# Designing a minibinder against a basic site on arsenate reductase

A surface crowded with arginines and lysines poses a hard chemical problem. These side chains are long, flexible and well solvated, so a binder must repay the cost of displacing their water. This site, on arsenate reductase (glutaredoxin) from Bacteroidota, carries most of them on loops, among a few acidic and nonpolar residues.

Target sequence: MTTIYHNPRCGKSREGLAIMEQSGQEFQIIKYLDTPLSKEDIQKLLKKLQYKPIELIRQKETIWKEHFKGKELSDEQIIEAMVQYPKLIERPIVVVGNKAVVGRPPEKIKDLL

The starting design is a helical minibinder of 70 residues: GDEDEEEDEELADLLMPLLEALFSTLEARERFLERELRRFRRMGGPAARQAARVTDNMLAAVRFEIRERQ

Computed backbone of the complex, before any changes:
């Protein structure tokens, strides 16, 4: 099962989608800003990425800087931040089976295909 | 680079609800954004270049919605 977590307003997410479309593989598109991810969804993504929660955070995002930056946060609190504020989640995320990558740079997606 | 991308996306996020309030159809939104993109690209300068990037991101999102509608 192949999925791209996509933000159409993001240039790198669009580059990632183009790579997926050019691959010829079947895949699903999840607009994670419109269909919020649960805590369980984020935990599964982190496991497949082999990421600590902080590694999936867009730390330059205004929400992060205003509400979370500079605080000592547990992994649980960081995951909860992504549930509450999906804009904090780095994108695109591509999942193929039990593996995932963040497509930054978008060419990393090819490693999974 | 990355800081510019974040600002551009935040501006697009801020402006999308206004676009949606002003134009009831995806096609009207697309036509408006196409005209604004051409205008900003002709102007030149750092502010116009940012406006063009933000507009282009919004236009891409509207076009994606048109594509995925069926």
């Amino acid at each position: 099962m192949t999925t791209i977590y996509h933000n159409p307003r993001c240039g790198k997410s669009r580059e990632g989608l183009a790579i997926m479309e050019q691959s010829g593989q079947e895949f699903q598109i999840i607009k994670y800003l419109d269909t919020p991810l649960s805590k369980e969804d984020i935990q599964k993504l982190l496991k497949k990425l082999q990421y600590k929660p902080i590694e999936l955070i867009r730390q330059k995002e205004t929400i992060w800087k205003e509400h979370f930056k500079g605080k000592e946060l547990s992994d649980e609190q960081i995951i909860e931040a992504m549930v509450q504020y999906p804009k904090l989640i780095e994108r695109p995320i591509v999942v193929v089976g039990n593996k995932a990558v963040v497509g930054r740079p978008p060419e990393k997606i090819k490693d999974l295909l | 680079g990355d800081e510019d991308e974040e600002e551009d996306e935040e501006l697009a996020d801020l402006l999308m609800p206004l676009l949606e309030a002003l134009f009831s159809t995806l096609e009207a939104r697309e036509r408006f954004l196409e005209r604004e993109l051409r205008r900003f690209r002709r102007m030149g300068g750092p502010a116009a270049r940012q406006a063009a990037r933000v507009t282009d991101n919004m236009l891409a999102a509207v076009r994606f919605e048109i594509r995925e509608r069926q």

All structures and effects on binding are computed, and none is measured. Each mutant is made from, and compared with, the baseline, meaning the best design up to that point. Replacements are always in the binder.

## Helix 3 beside target P8, R9 and R14

With A61E, the predicted affinity rises. Alanine rests against target P8 and R9. Glutamate keeps both contacts and adds a salt bridge to R9, a plausible source of the gain. Binder A12 and M16 also settle against that arginine, while binder E10 loses a hydrogen bond to the backbone of target T62. A61E is carried forward.

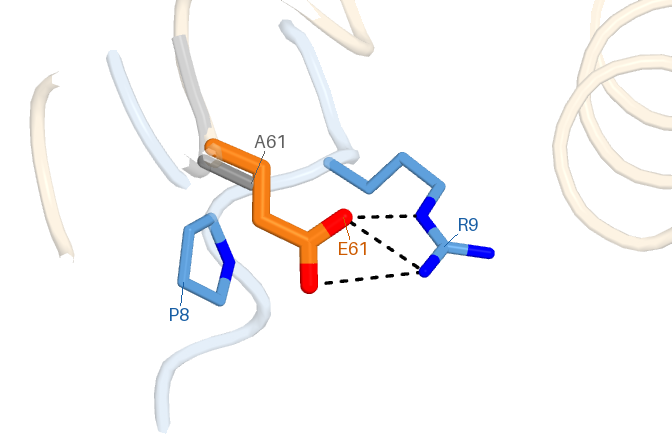
A61E beside target P8 and R9, with the old side chain gray, the new one orange and target residues blue. Each close-up shows one of several predicted models, with close polar atoms joined by dashes; only those that persist from model to model count as bonds in the text.

The mutant A12V+D56K+A60G shows a predicted gain in affinity. Valine preserves the contact from helix 1 to target R9. K56 grazes target R14, where aspartate has no steady partner, and G60 trades alanine's packing on R14 for faint contact with it and target P8. Binder N57 gains a hydrogen bond to the backbone of target R9. Glycine may let the helix sit closer, but no replacement is isolated. All three join the baseline.

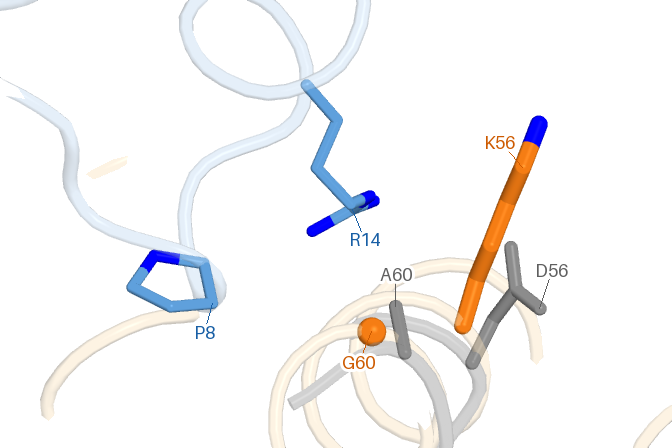
A60G and D56K with target P8 and R14.

## Helices 1 and 3 across the site

The predicted change in binding for E3H+E6R+F64T is a large decrease. In the baseline, E3 brushes target K60, E6 pairs with target R58, and F64 nestles among target H6, P8, L17, I29 and K31. The mutant cannot be placed reliably, so its contacts are unknown. Both the charge reversal and the missing ring could contribute.

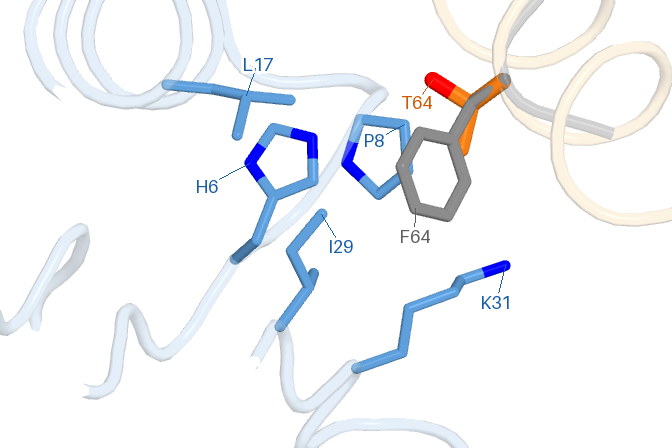
F64T laid onto the baseline pose, with target H6, P8, L17, I29 and K31.

With E6R+D13S+N57A, modelled affinity falls sharply. R6 gives up the salt bridge to target R58 and sits near the like charge of target K65. Serine loses the bridges from D13 to target R9 and K87. Alanine still touches target R9 but lacks asparagine's hydrogen bonds to that residue's backbone and to target R14. Any of these polar losses could matter.

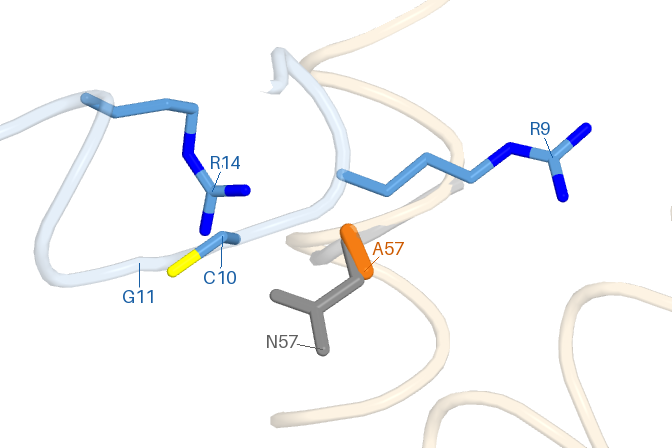
N57A with target R9, C10, G11 and R14.

E5S gives a computed loss in affinity. Glutamate on helix 1 bridges target R91 and R104, whereas serine holds no lasting contact. Binder D4 takes over both arginines, apparently without making up the difference.

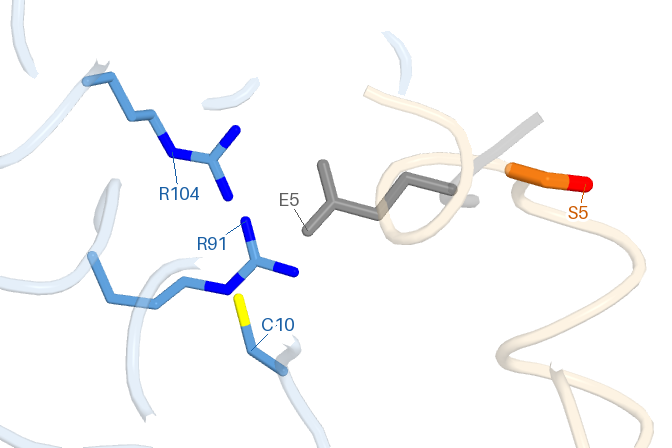
E5S with target C10, R91 and R104.

For E5D+R31A+N57R, the prediction is a large decrease in binding. The replacements shorten the acid serving target R91 and R104, remove a helix 2 arginine with no steady target contact, and put a positive charge where N57 meets target R9 and R14. No dependable pose emerges to show which matters most.

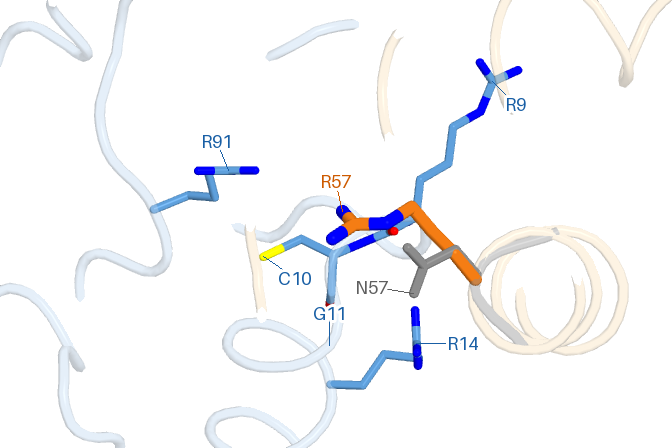
N57R laid onto the baseline pose, with target R9, C10, G11, R14 and R91.

With E6I+K56D+E61A, expected affinity rises. Isoleucine forfeits the bridge to target R58 but still lies against target K60 and E61, with no negative charge beside that glutamate. D56 now forms a salt bridge with target R14, and A61 exchanges the bridge to target R9 for packing on target P8. Binder E68 also engages target K31. The gains seem to outweigh the lost bridges, though the credit cannot be divided. All three replacements are kept, returning positions 56 and 61 to their starting residues.

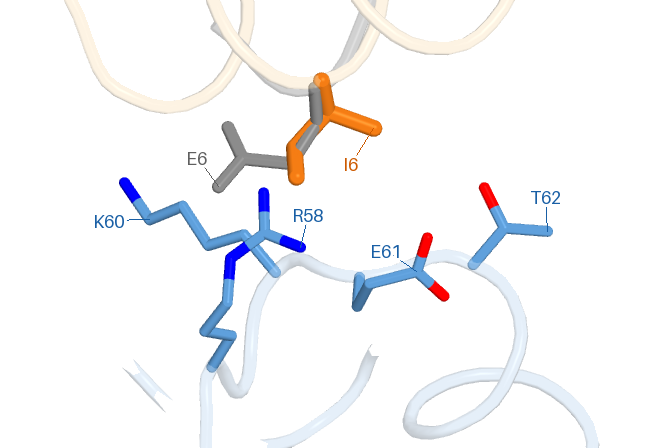
E6I with target R58, K60, E61 and T62.

G60E shows a predicted loss in affinity. Glutamate presses on target R14, which glycine only grazes, yet forms no salt bridge. Binder D56 loses its bridge to that arginine, and binder N57 its bond to the backbone of target R9. The added bulk probably disturbs these neighbors.

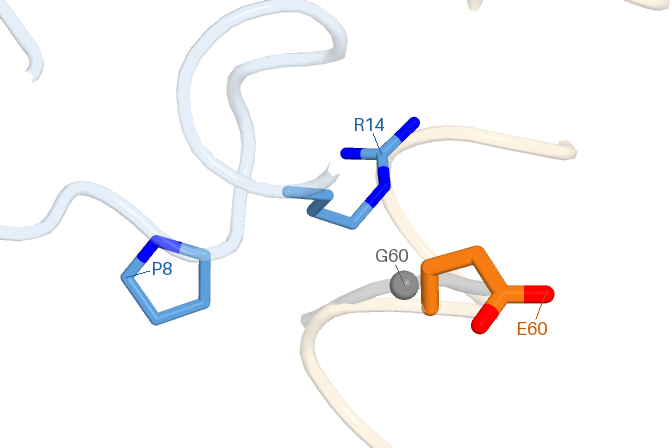
G60E with target P8 and R14.

The computed change in binding for E9Y is a large decrease. E9, on helix 1, pairs with target R58 and R91 despite lying near target E61. Tyrosine merely leans on that glutamate, and binder E5 also loses target R91. Pairing with the arginines appears to be worth more than relieving the repulsion.

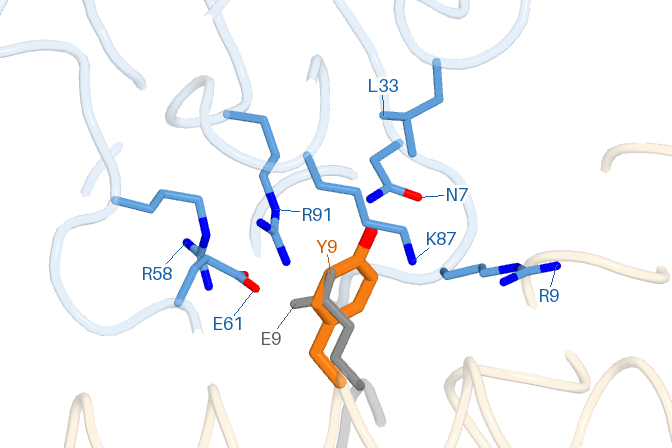
E9Y with target N7, R9, L33, R58, E61, K87 and R91.

## The C-terminal stretch of helix 3

With E68Y, predicted affinity stays about where it was. Glutamate's packing and salt bridge with target K31 give way to a hydrogen bond with target E21 and packing on target I29. Binder E65 picks up the lysine, which may even out the exchange. The baseline keeps E68.

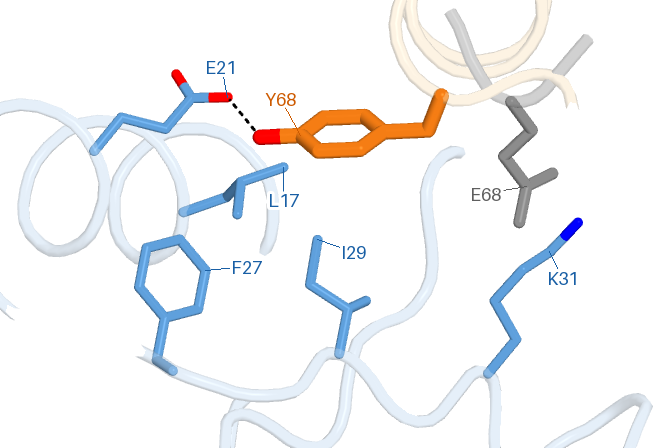
E68Y with target L17, E21, F27, I29 and K31.

M16L+R67P+E68Y gives a large modelled loss in affinity. Leucine on helix 1 scarcely reaches target R9, against which methionine packs. Positions 67 and 68 lose their bridges to target E21 and K31 and find no new partners. Proline may distort the helix, but it is not tested alone here.

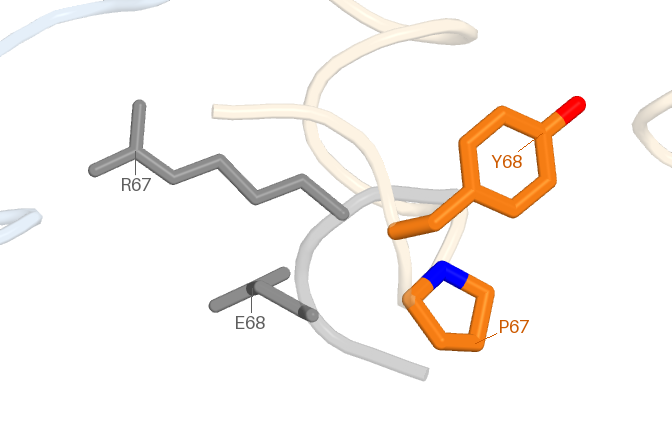
R67P and E68Y, with the old binder laid onto the new pose and no target residue close enough to draw.

## The faces against the target loops

For E3N+M16W+A61R, the predicted result is a large decrease in binding. The original residues contact target K60, R9 and P8 respectively, and the mutant has no trustworthy placement. A bulky tryptophan and a positive charge near target R9 are both suspects, as is the lost acid at position 3.

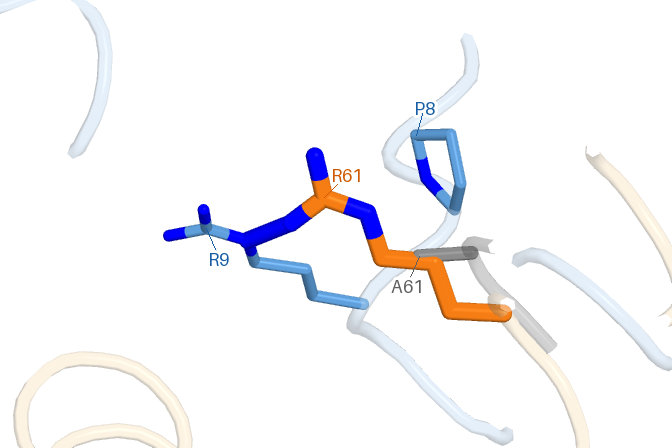
A61R with target P8 and R9.

With I6E+D56K+G60S, computed affinity falls steeply. E6 touches target K60 but loses target E61 and does not recover the bridge to target R58. K56 abandons target R14, which S60 now presses against, and binder N57 loses its hold on target R9. The disturbance resembles that of G60E, although serine's share is unknown.

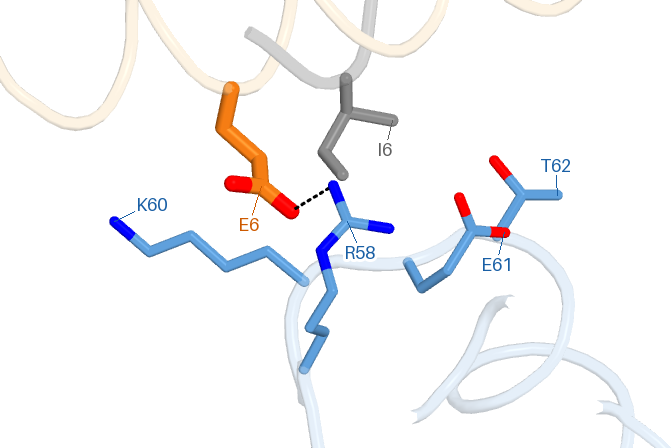
I6E with target R58, K60, E61 and T62.

F64L shows a large predicted loss in affinity. Leucine retains target P8 and K31 but misses target H6, L17 and I29, and binder E9 loses its bridge to target R91. Hydrophobicity alone seems insufficient, since this patch probably needs the reach and flat face of the ring.

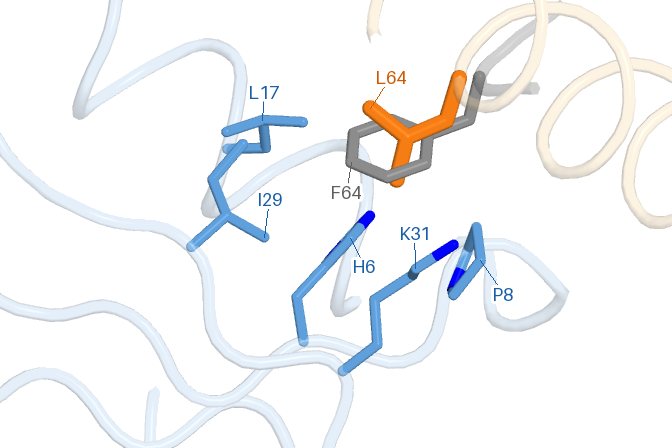
F64L with target H6, P8, L17, I29 and K31.

The modelled change in binding for N57R is a large decrease. Arginine still bonds to the backbone of target R9, but loses the packing on that residue and the hydrogen bond to target R14. It also approaches target R91. A compact, neutral amide likely fits better among these positive charges.

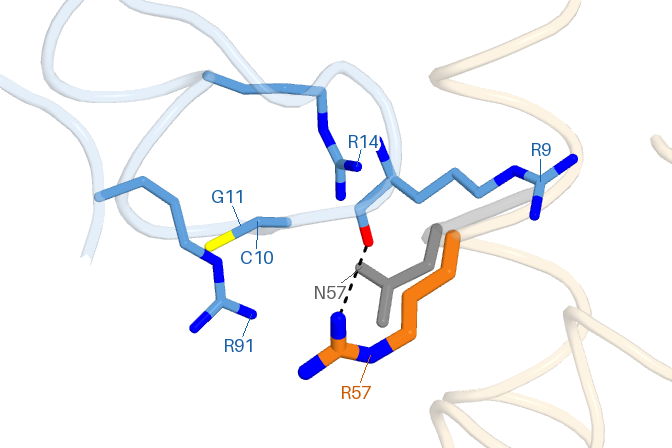
N57R with target R9, C10, G11, R14 and R91.

With I6M+R67S+E68Y, predicted affinity falls. Methionine shifts the packing from target K60 and E61 to target R58 and K60. Serine loses the bridge to target E21, while tyrosine again leaves target K31 for target E21 and I29. Binder N57 loses its bond to the target backbone. Since E68Y alone changes little, the other replacements or the combination probably explain the loss.

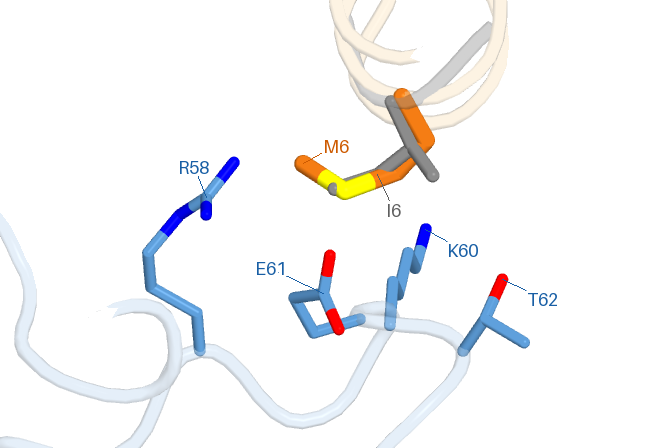
I6M with target R58, K60, E61 and T62.

## Helix 3 from target P8 to E21

A61P gives essentially no change in computed affinity. Proline keeps alanine's contact with target P8 and adds target R9, perhaps offsetting the loss of binder N57's bond to the target backbone and binder E68's packing on target K31. A61 stays.

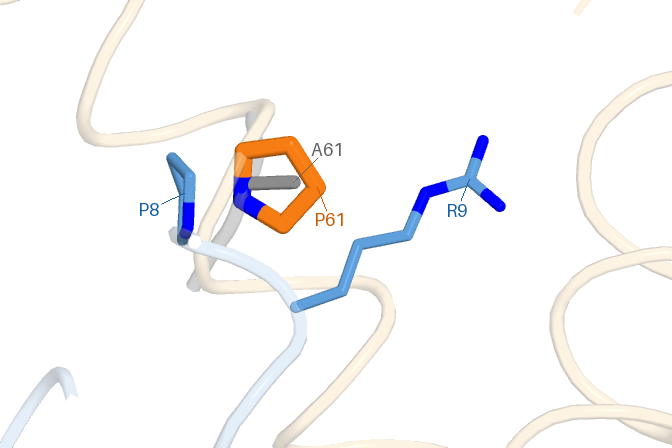
A61P with target P8 and R9.

For R67F, the expected change in binding is negligible. The salt bridge to target E21 disappears and phenylalanine finds no steady partner, suggesting that this bridge contributes little. R67 stays.

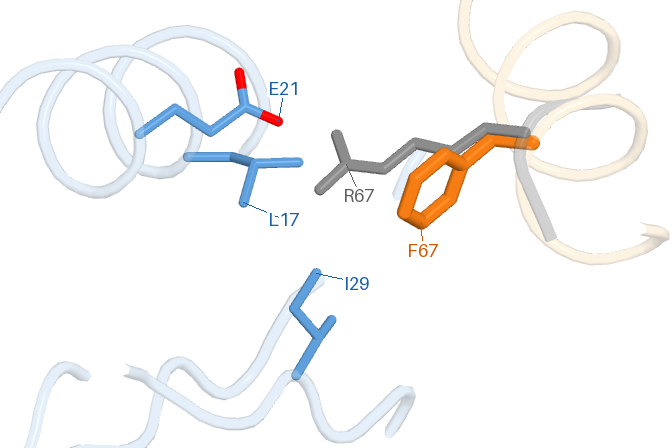
R67F with target L17, E21 and I29.

## The whole interface

The best design is the baseline set by E6I+K56D+E61A. It differs from the start by E6I+A12V+A60G, with far better predicted binding and a confidently modelled interface.

Final sequence: GDEDEIEDEELVDLLMPLLEALFSTLEARERFLERELRRFRRMGGPAARQAARVTDNMLGAVRFEIRERQ

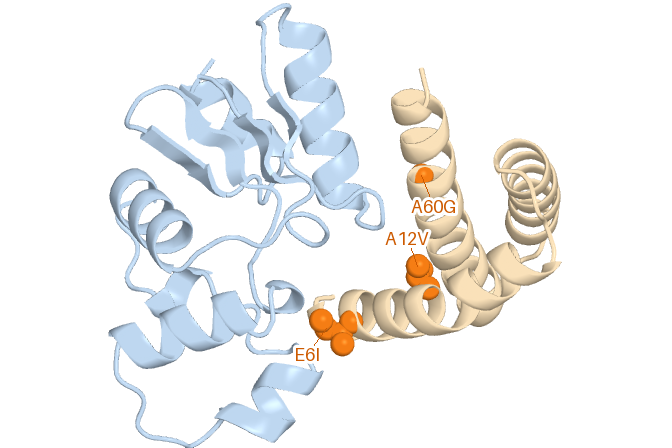
The final complex, with the target pale blue, the binder pale orange and side chains that differ from the start as orange spheres.

On binder helix 1, the predictions favor glutamates at 5 and 9, facing target R58, R91 and R104. Combined replacements also support D13 against target R9 and K87, and nonpolar I6 and V12. On helix 3, they favor aromatic F64 in the patch around target L17 and I29, and the hydrogen-bonding amide of N57. The best combination surrounds that amide with an acid at 56 and glycine at 60. Position 61 accepts alanine, glutamate or proline, and 67 and 68 each tolerate an aromatic residue.

The predictions disfavor removing the acids at 5 and 9, shrinking F64, and placing a positive charge at 57. They also caution against bulk at 60, where even an acid beside a target arginine can cost neighboring interactions.